A lone phenylalanine sits among acidic side chains on one face of a CARD domain-containing protein from the sponge Amphimedon queenslandica. That face is the target site for a 71-residue minibinder. Nothing here is measured: all structures and binding effects are computational predictions.

Target sequence: SATTAVQTGAQTGAQTGAQASPSVSTVGSSLVPATPTERRRVEVIPEVAYRVMSEYTSGIRRCGIDLHFLAEKLLEKKIINVRQKKKATDEHSGRTTDQRMDQLLDIIRGSIKKEGKVFEYILEILKDEDTILANKLYDDMINKYEQFK

Starting binder: NYLSPEQLQEILRYAEERFPPKVQERVRFHVRRGAQPYSARALIATLLRNTEQKLPEKEFEDFRRFLYSLQ

Here is the predicted structure of the unmutated complex.
Amino acid sequence: SATTAVQTGAQTGAQTGAQASPSVSTVGSSLVPATPTERRRVEVIPEVAYRVMSEYTSGIRRCGIDLHFLAEKLLEKKIINVRQKKKATDEHSGRTTDQRMDQLLDIIRGSIKKEGKVFEYILEILKDEDTILANKLYDDMINKYEQFK
Amino acid sequence: NYLSPEQLQEILRYAEERFPPKVQERVRFHVRRGAQPYSARALIATLLRNTEQKLPEKEFEDFRRFLYSLQ
């Protein structure tokens, strides 16, 4: 380890033999491609993905992703249709943002029961958000999926 | 009060000149969706909420200052 009194910002945990590894979040999960060349050949088990989504509903509400943005991404991938997007984003309904998000998450879970790959799309959206909270959620959901599998 | 079309274009130009492509996309999304149904205050709040965790603190503070200058 570096014991020099003047510790530059160098090193990084890399200098000592002991280094907190951030690689835990980079585990080679079969659900998420690590590189553009890695194939996603493992079929998502719908029942497991449904359980994970159910457990992490609160986390998704709190990760900071914008409801309108999420709805648009889901429409682009045909996970929801225009009517479902309109209903989820209707601010005149008297429902709170949390209530509308929960309704959207219900639709997502139903879609996952029919097509497990929807779960992969949700994970991709969280990864694309690329914030501290969304990245942690991404990792936690992948780990939970593997735990339940 | 709503932001004028010219002010909306200023926001887009600001982002195009200063932000990473992914953050530019998010600003563009909200400006284009918010141009009609949101007041200036609501649109600015939405833009700030959706960029705060995506920008370094200085760049976020500069953006906030810029947005408030439009009012």

The phenylalanine is target F69, which lies in a helix, as do H68 and E72. Target D128 and E129 are also helical, while D66, E91, D130 and T131 lie in loops.

The binder meets this surface mainly with helix 2. Its F29 rests against target H68, F69 and E72, and its R26 lies against F69 while forming salt bridges with D128 and E129. From the same helix, K22 pairs with target D128, H30 touches D66, and R33 hydrogen-bonds to H68. Binder N50, in helix 3, also touches D66. From the binder's loops, Y38 hydrogen-bonds to target E91, Q53 rests on T131, and K54 engages both the charge and the backbone of E129.

Each candidate is made from, and compared with, the best design so far, called the parent.

Problem: Is the T46→I candidate expected to keep, gain or lose binding to the target?

Solution: It is likely to keep it. Binder position 46, in helix 3, makes no lasting contact with the target as either threonine or isoleucine. Elsewhere, binder R33 gains a salt bridge with target D66, but this brings no clear benefit. The parent stays.

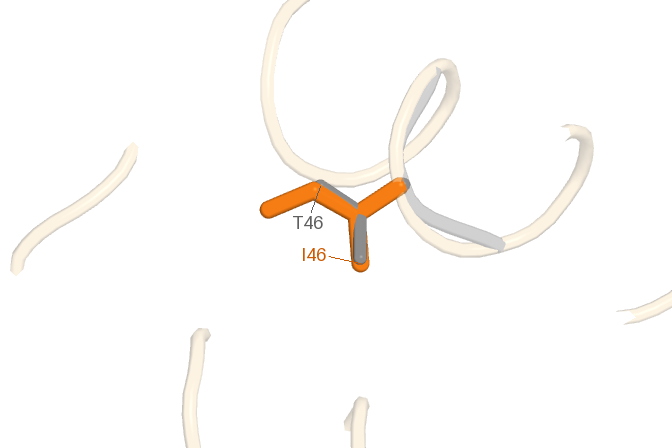
T46→I with no target residue near enough to draw, in a scheme that shows old side chains gray, new ones orange and target residues blue. In every panel, a dashed line is a polar contact in that particular model; the discussion ignores those that don't recur across predictions.

Problem: Judge the F29→N candidate: does predicted binding drop?

Solution: Yes, it drops sharply. In the parent, the phenylalanine ring extends from binder helix 2 to cover target H68, F69 and E72. With asparagine there, no reliable bound arrangement emerges. A small polar amide probably cannot replace the broad nonpolar surface that the ring offers to the target's own rings. The binder keeps F29.

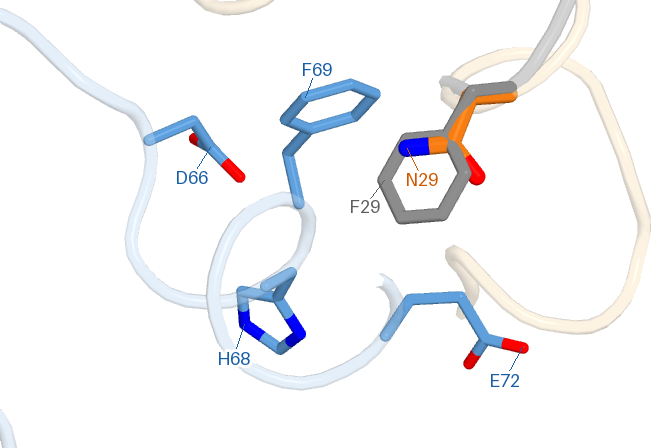
F29→N with target D66, H68, F69 and E72.

Problem: Are P37→Q and R49→K together tolerated without loss of predicted affinity?

Solution: Yes, and predicted affinity even improves. Neither binder position 37, at the end of helix 2, nor 49, in helix 3, touches the target steadily before or after. However, the neighboring Y38 now lies against target E91 as well as hydrogen-bonding to it. Replacing a rigid proline may let that tyrosine settle, though neither substitution is tested alone. Both are carried forward in the new parent.

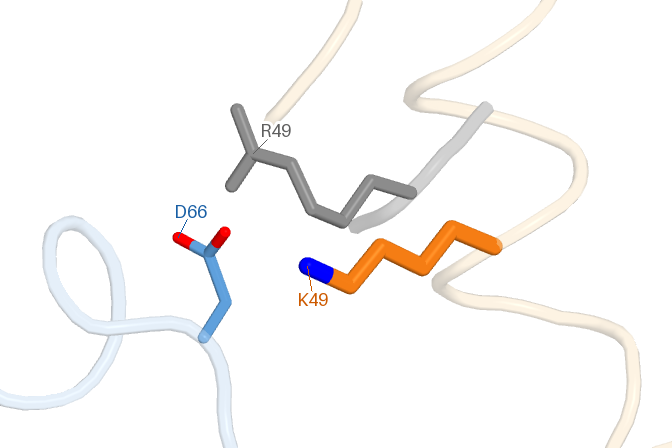
R49→K with target D66.

Problem: Should L12→R be expected to keep, gain or lose binding?

Solution: Binding is likely to stay about the same. Binder position 12 is in helix 1, and neither leucine nor arginine makes a persistent target contact there. A positive charge might seem attractive against an acidic site, but this one finds no partner. The substitution is not kept.

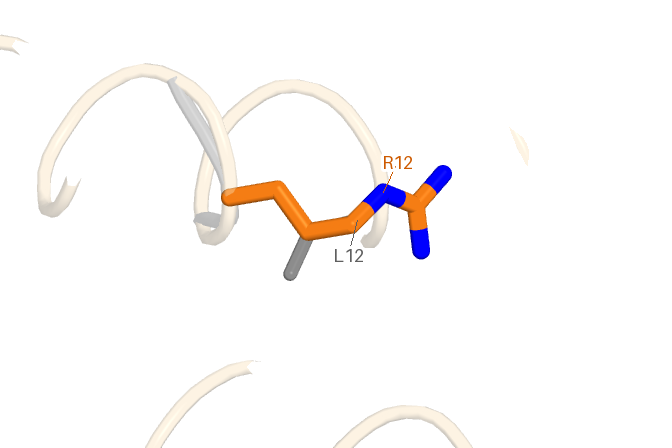
L12→R, with no target residue close enough to appear.

Problem: Does modelled binding fall in the candidate carrying K54→H and L55→G?

Solution: Yes, it falls. In its binder loop, K54 forms a salt bridge with target E129 and a hydrogen bond to that residue's backbone. Histidine, shorter and mostly uncharged, merely rests against E129 and T131. Binder R26 also loses its bridge to target D128, although K22 gains some packing there.

Position 55 has no steady target contact either way, but glycine could loosen the loop. The lost charge pairs are a plausible cause, with the two substitutions sharing suspicion. The parent is retained.

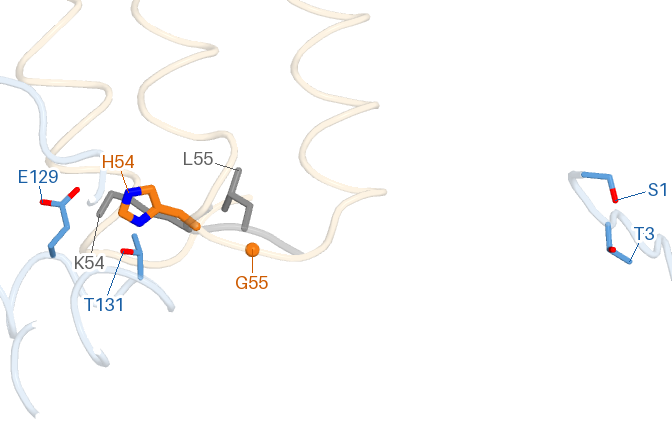
K54→H and L55→G with target S1, T3, E129 and T131.

Problem: Can the binder take R26→F with E59→K and preserve its predicted affinity?

Solution: No, predicted affinity falls steeply. Arginine at binder position 26 does double duty, lying against target F69 while its charged tip pairs with D128 and E129. The candidate cannot be placed on the target with confidence. Phenylalanine might suit F69, but it offers the acids no charge. Since binder E59, in helix 4, has no steady target contact, losing R26 is the likelier cause, though this is not isolated. Neither substitution is kept.

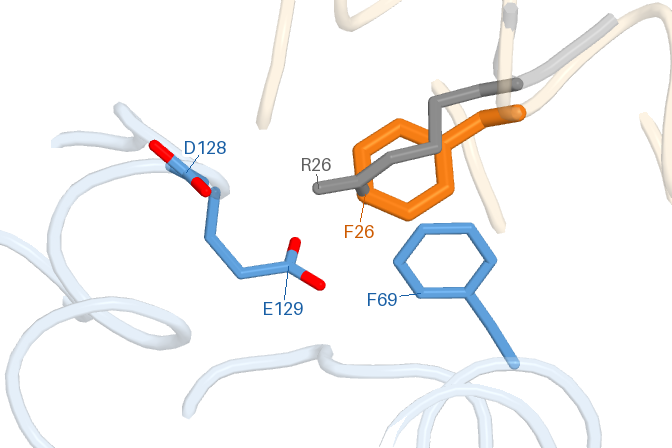
R26→F with target F69, D128 and E129.

Problem: What is expected of H30→W with K54→S: binding kept, gained or lost?

Solution: Much of it is likely to be lost. The parent sets H30 against target D66 and K54 against E129, whereas the candidate has no dependable binding position. Tryptophan may be too bulky beside D66, and serine has neither the reach nor the charge of lysine. Either could be responsible, and the parent stands.

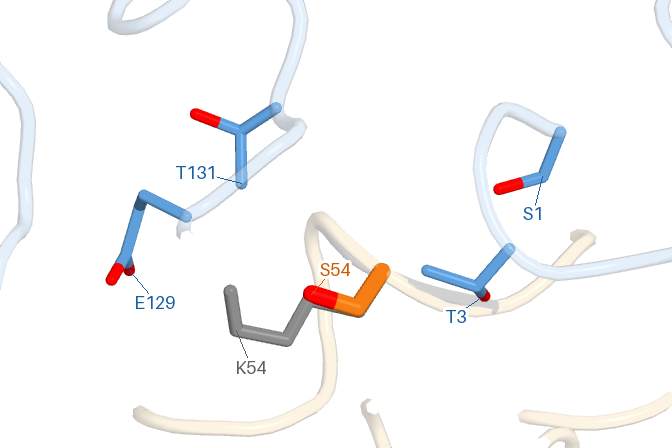
K54→S with target S1, T3, E129 and T131.

Problem: Consider K22→Y with P56→T: does computed binding decline?

Solution: Yes, and by a wide margin. Binder K22 forms a salt bridge with target D128, while P56 sits in a loop without steady target contact. With both replaced, the modelled complex becomes uncertain. Tyrosine removes a charge suited to this acidic patch, and losing proline may also change the loop's shape. Both are set aside.

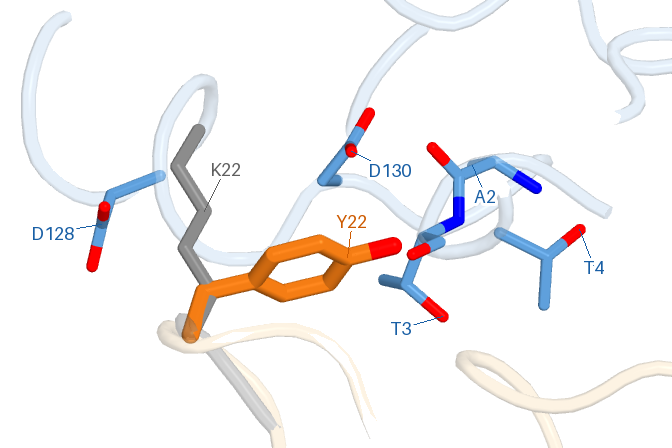
K22→Y with target A2, T3, T4, D128 and D130.

Problem: Is F29→Y with E59→L tolerated at no cost in predicted affinity?

Solution: No, some predicted affinity is lost. Binder Y29 still lies against target H68 and F69 and adds a hydrogen bond to the H68 backbone, but it gives up phenylalanine's contact with E72. Binder K22 gains packing on target D128, and position 59 stays out of contact.

The retained ring may explain why this setback is milder than with asparagine, while the hydroxyl may shift how the ring sits. An effect of L59 cannot be excluded. The parent is unchanged.

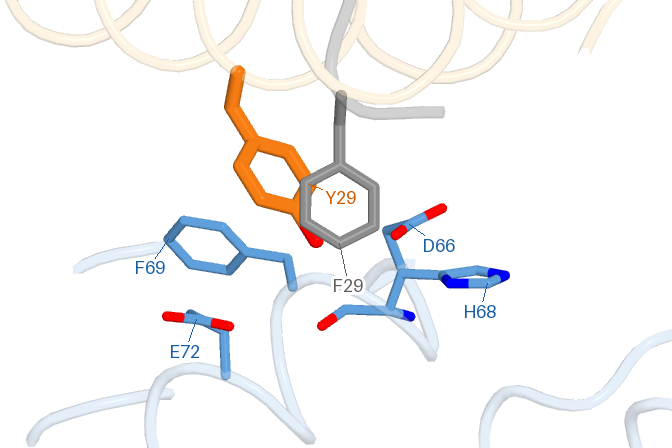
F29→Y with target D66, H68, F69 and E72.

Problem: Would V23→I with K54→R be expected to keep, gain or lose binding?

Solution: It is likely to lose binding heavily. Binder R54 reproduces lysine's salt bridge and backbone hydrogen bond with target E129, and position 23, in helix 2, has no steady target contact as valine or isoleucine. The contacts do not explain the loss. Even conservative substitutions can be costly, and these are not carried forward.

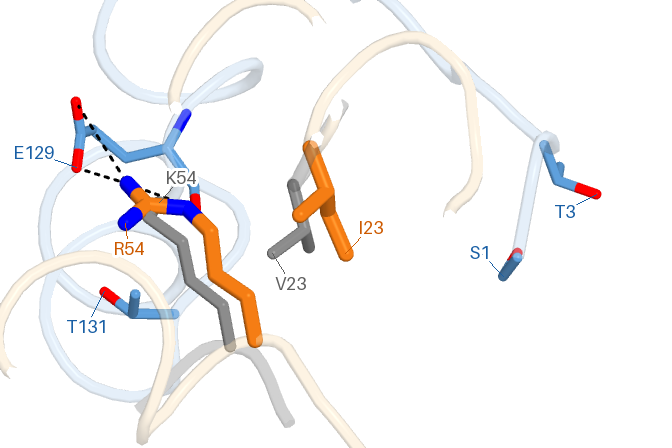
K54→R and V23→I with target S1, T3, E129 and T131.

Problem: Judge P20→G with R33→N: is there a drop in predicted binding?

Solution: No, it holds about steady. Binder R33 both hydrogen-bonds to target H68 and leans against it. The shorter asparagine keeps only the hydrogen bond, while binder Y38 gains its own hydrogen bond to H68, perhaps compensating. Position 20, in a binder loop, remains out of contact. A positive charge at 33 appears dispensable here, but with no clear gain the parent stays.

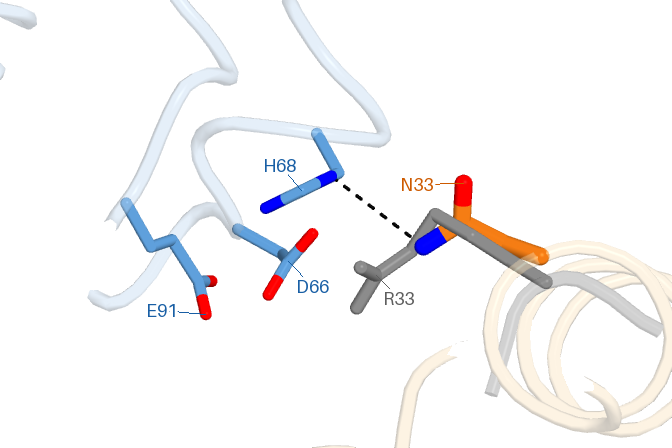
R33→N with target D66, H68 and E91.

Problem: Are E25→R and H30→Q accepted without loss of modelled affinity?

Solution: Yes, and modelled affinity rises. Both positions are in binder helix 2. E25 holds a negative charge close to target D128, and arginine turns that likely repulsion into a salt bridge. Binder K22 gives up D128 and pairs with D130 instead. Meanwhile, Q30 hydrogen-bonds to target D66, which histidine only touched.

Each change makes chemical sense, though this candidate cannot divide the credit. It becomes the parent.

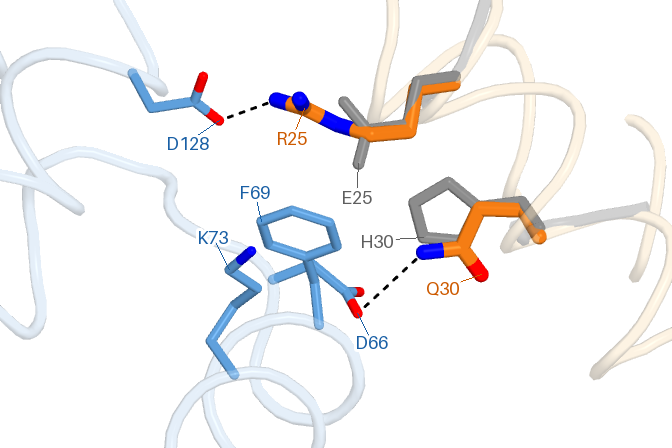
E25→R and H30→Q with target D66, F69, K73 and D128.

Problem: With K22→Y and K54→R, is binding expected to be kept, gained or lost?

Solution: A large loss is likely. In the parent, binder K22 pairs with target D130 and K54 with E129. The candidate yields no trustworthy bound structure. Tyrosine cannot replace the salt bridge, and arginine, although positive, has a broader tip than lysine. Each has already appeared in a poor candidate, but never alone, so their separate costs are unknown. Both lysines stay.

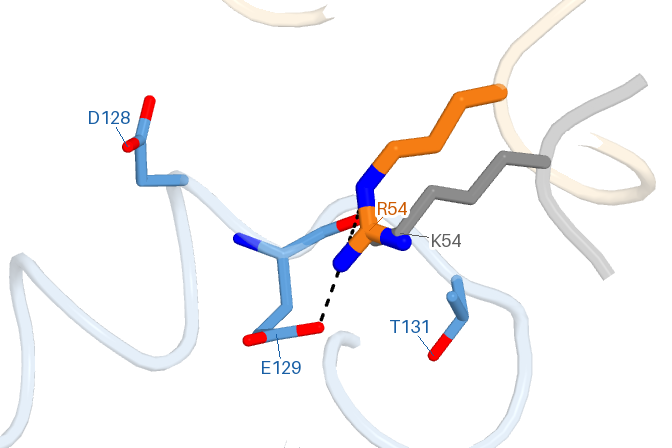
K54→R with target D128, E129 and T131.

Problem: Do Q30→M and N50→T together lower predicted binding?

Solution: Yes, severely. Both binder residues meet target D66 in the parent, Q30 through a hydrogen bond and N50 by lying against it. After the substitutions, the binder's placement is unresolved. Methionine cannot supply glutamine's hydrogen bond, and branched threonine may fit differently from asparagine, so D66 plausibly loses suitable neighbors. The parent is kept.

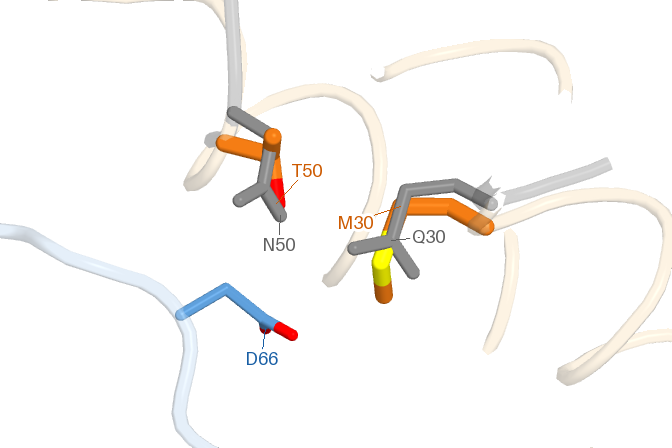
Q30→M and N50→T with target D66.

Problem: Does predicted affinity survive K22→H with F29→Q?

Solution: No, it falls a long way. The candidate removes both the binder lysine that pairs with target D130 and the ring that covers H68, F69 and E72, and no convincing complex results. This agrees with the earlier result for a polar amide at 29, although H22 may contribute too. Neither is adopted.

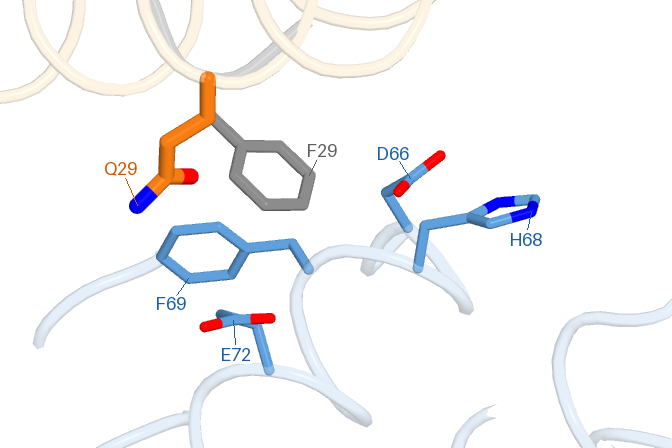
F29→Q with target D66, H68, F69 and E72.

Problem: Is Q71→V expected to keep, gain or lose binding?

Solution: It is likely to gain binding. Position 71 is the binder's C-terminal residue, outside the helices, and neither glutamine nor valine contacts the target steadily. The gain belongs to this single substitution, but the contacts offer no reason for it. V71 passes into the new parent.

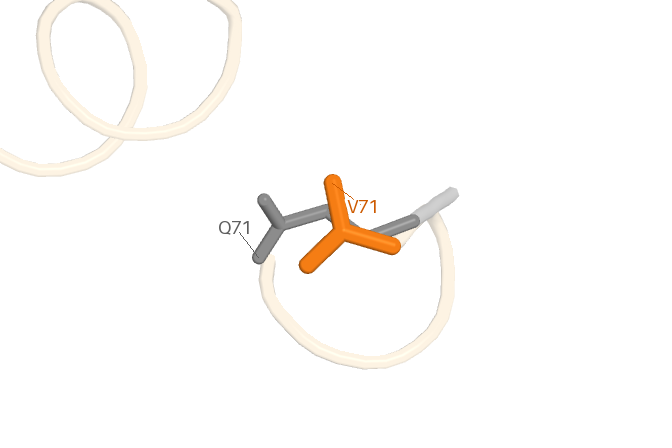
Q71→V, with no target residue within drawing range.

Problem: Judge Q30→H: does computed binding drop?

Solution: Yes, it drops greatly. Restoring the binder's original histidine replaces the hydrogen bond to target D66 with simple contact. As the only substitution, it shows that glutamine matters in this parent, probably because its flexible amide can donate a hydrogen bond where the ring does not. It does not reveal how much R25 contributed earlier. Q30 stays.

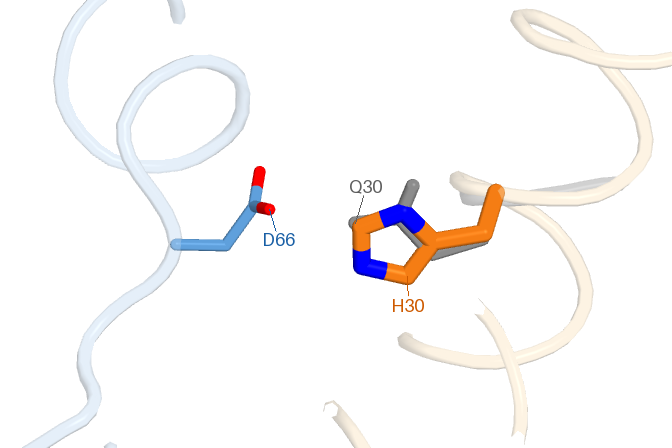
Q30→H with target D66.

The best design overall carries E25→R, H30→Q, P37→Q, R49→K and Q71→V. It is predicted to bind far better than the starting binder, with a confidently modelled interface.

Final binder: NYLSPEQLQEILRYAEERFPPKVQRRVRFQVRRGAQQYSARALIATLLKNTEQKLPEKEFEDFRRFLYSLV

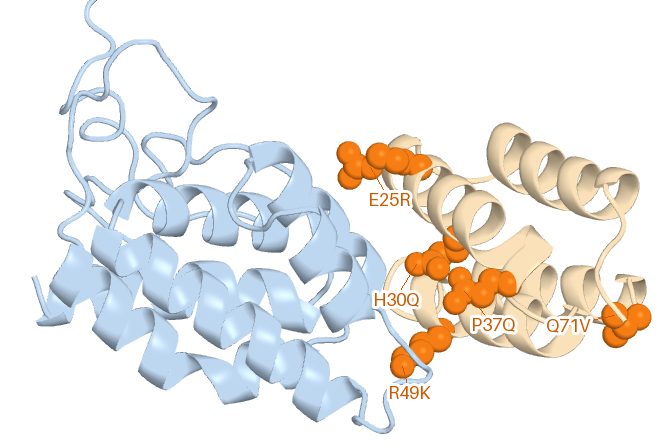
The whole final complex, with the target pale blue, the binder pale orange and side chains that differ from the start as orange spheres.

The predictions favor a binder that covers target H68, F69 and E72 with a phenylalanine at 29 and meets the nearby acids with positive side chains: K22 for D130, R25 for D128, R26 for D128 and E129, and K54 for E129. At target D66, they favor a hydrogen-bonding glutamine at binder position 30, with N50 alongside. Binder Y38 on E91 and Q53 on T131 complete the interface, though neither is varied. At 33, either arginine or asparagine can hydrogen-bond to H68. Outside the interface, the predictions also favor V71 and the pair Q37 and K49.

They argue against a polar amide at binder position 29 and histidine at 30. With less certainty, because these changes come in pairs, they also discourage an acid at 25, tyrosine at 29, tryptophan or methionine at 30, loss of the positive charge at 22 or 26, and replacement of K54, even by arginine.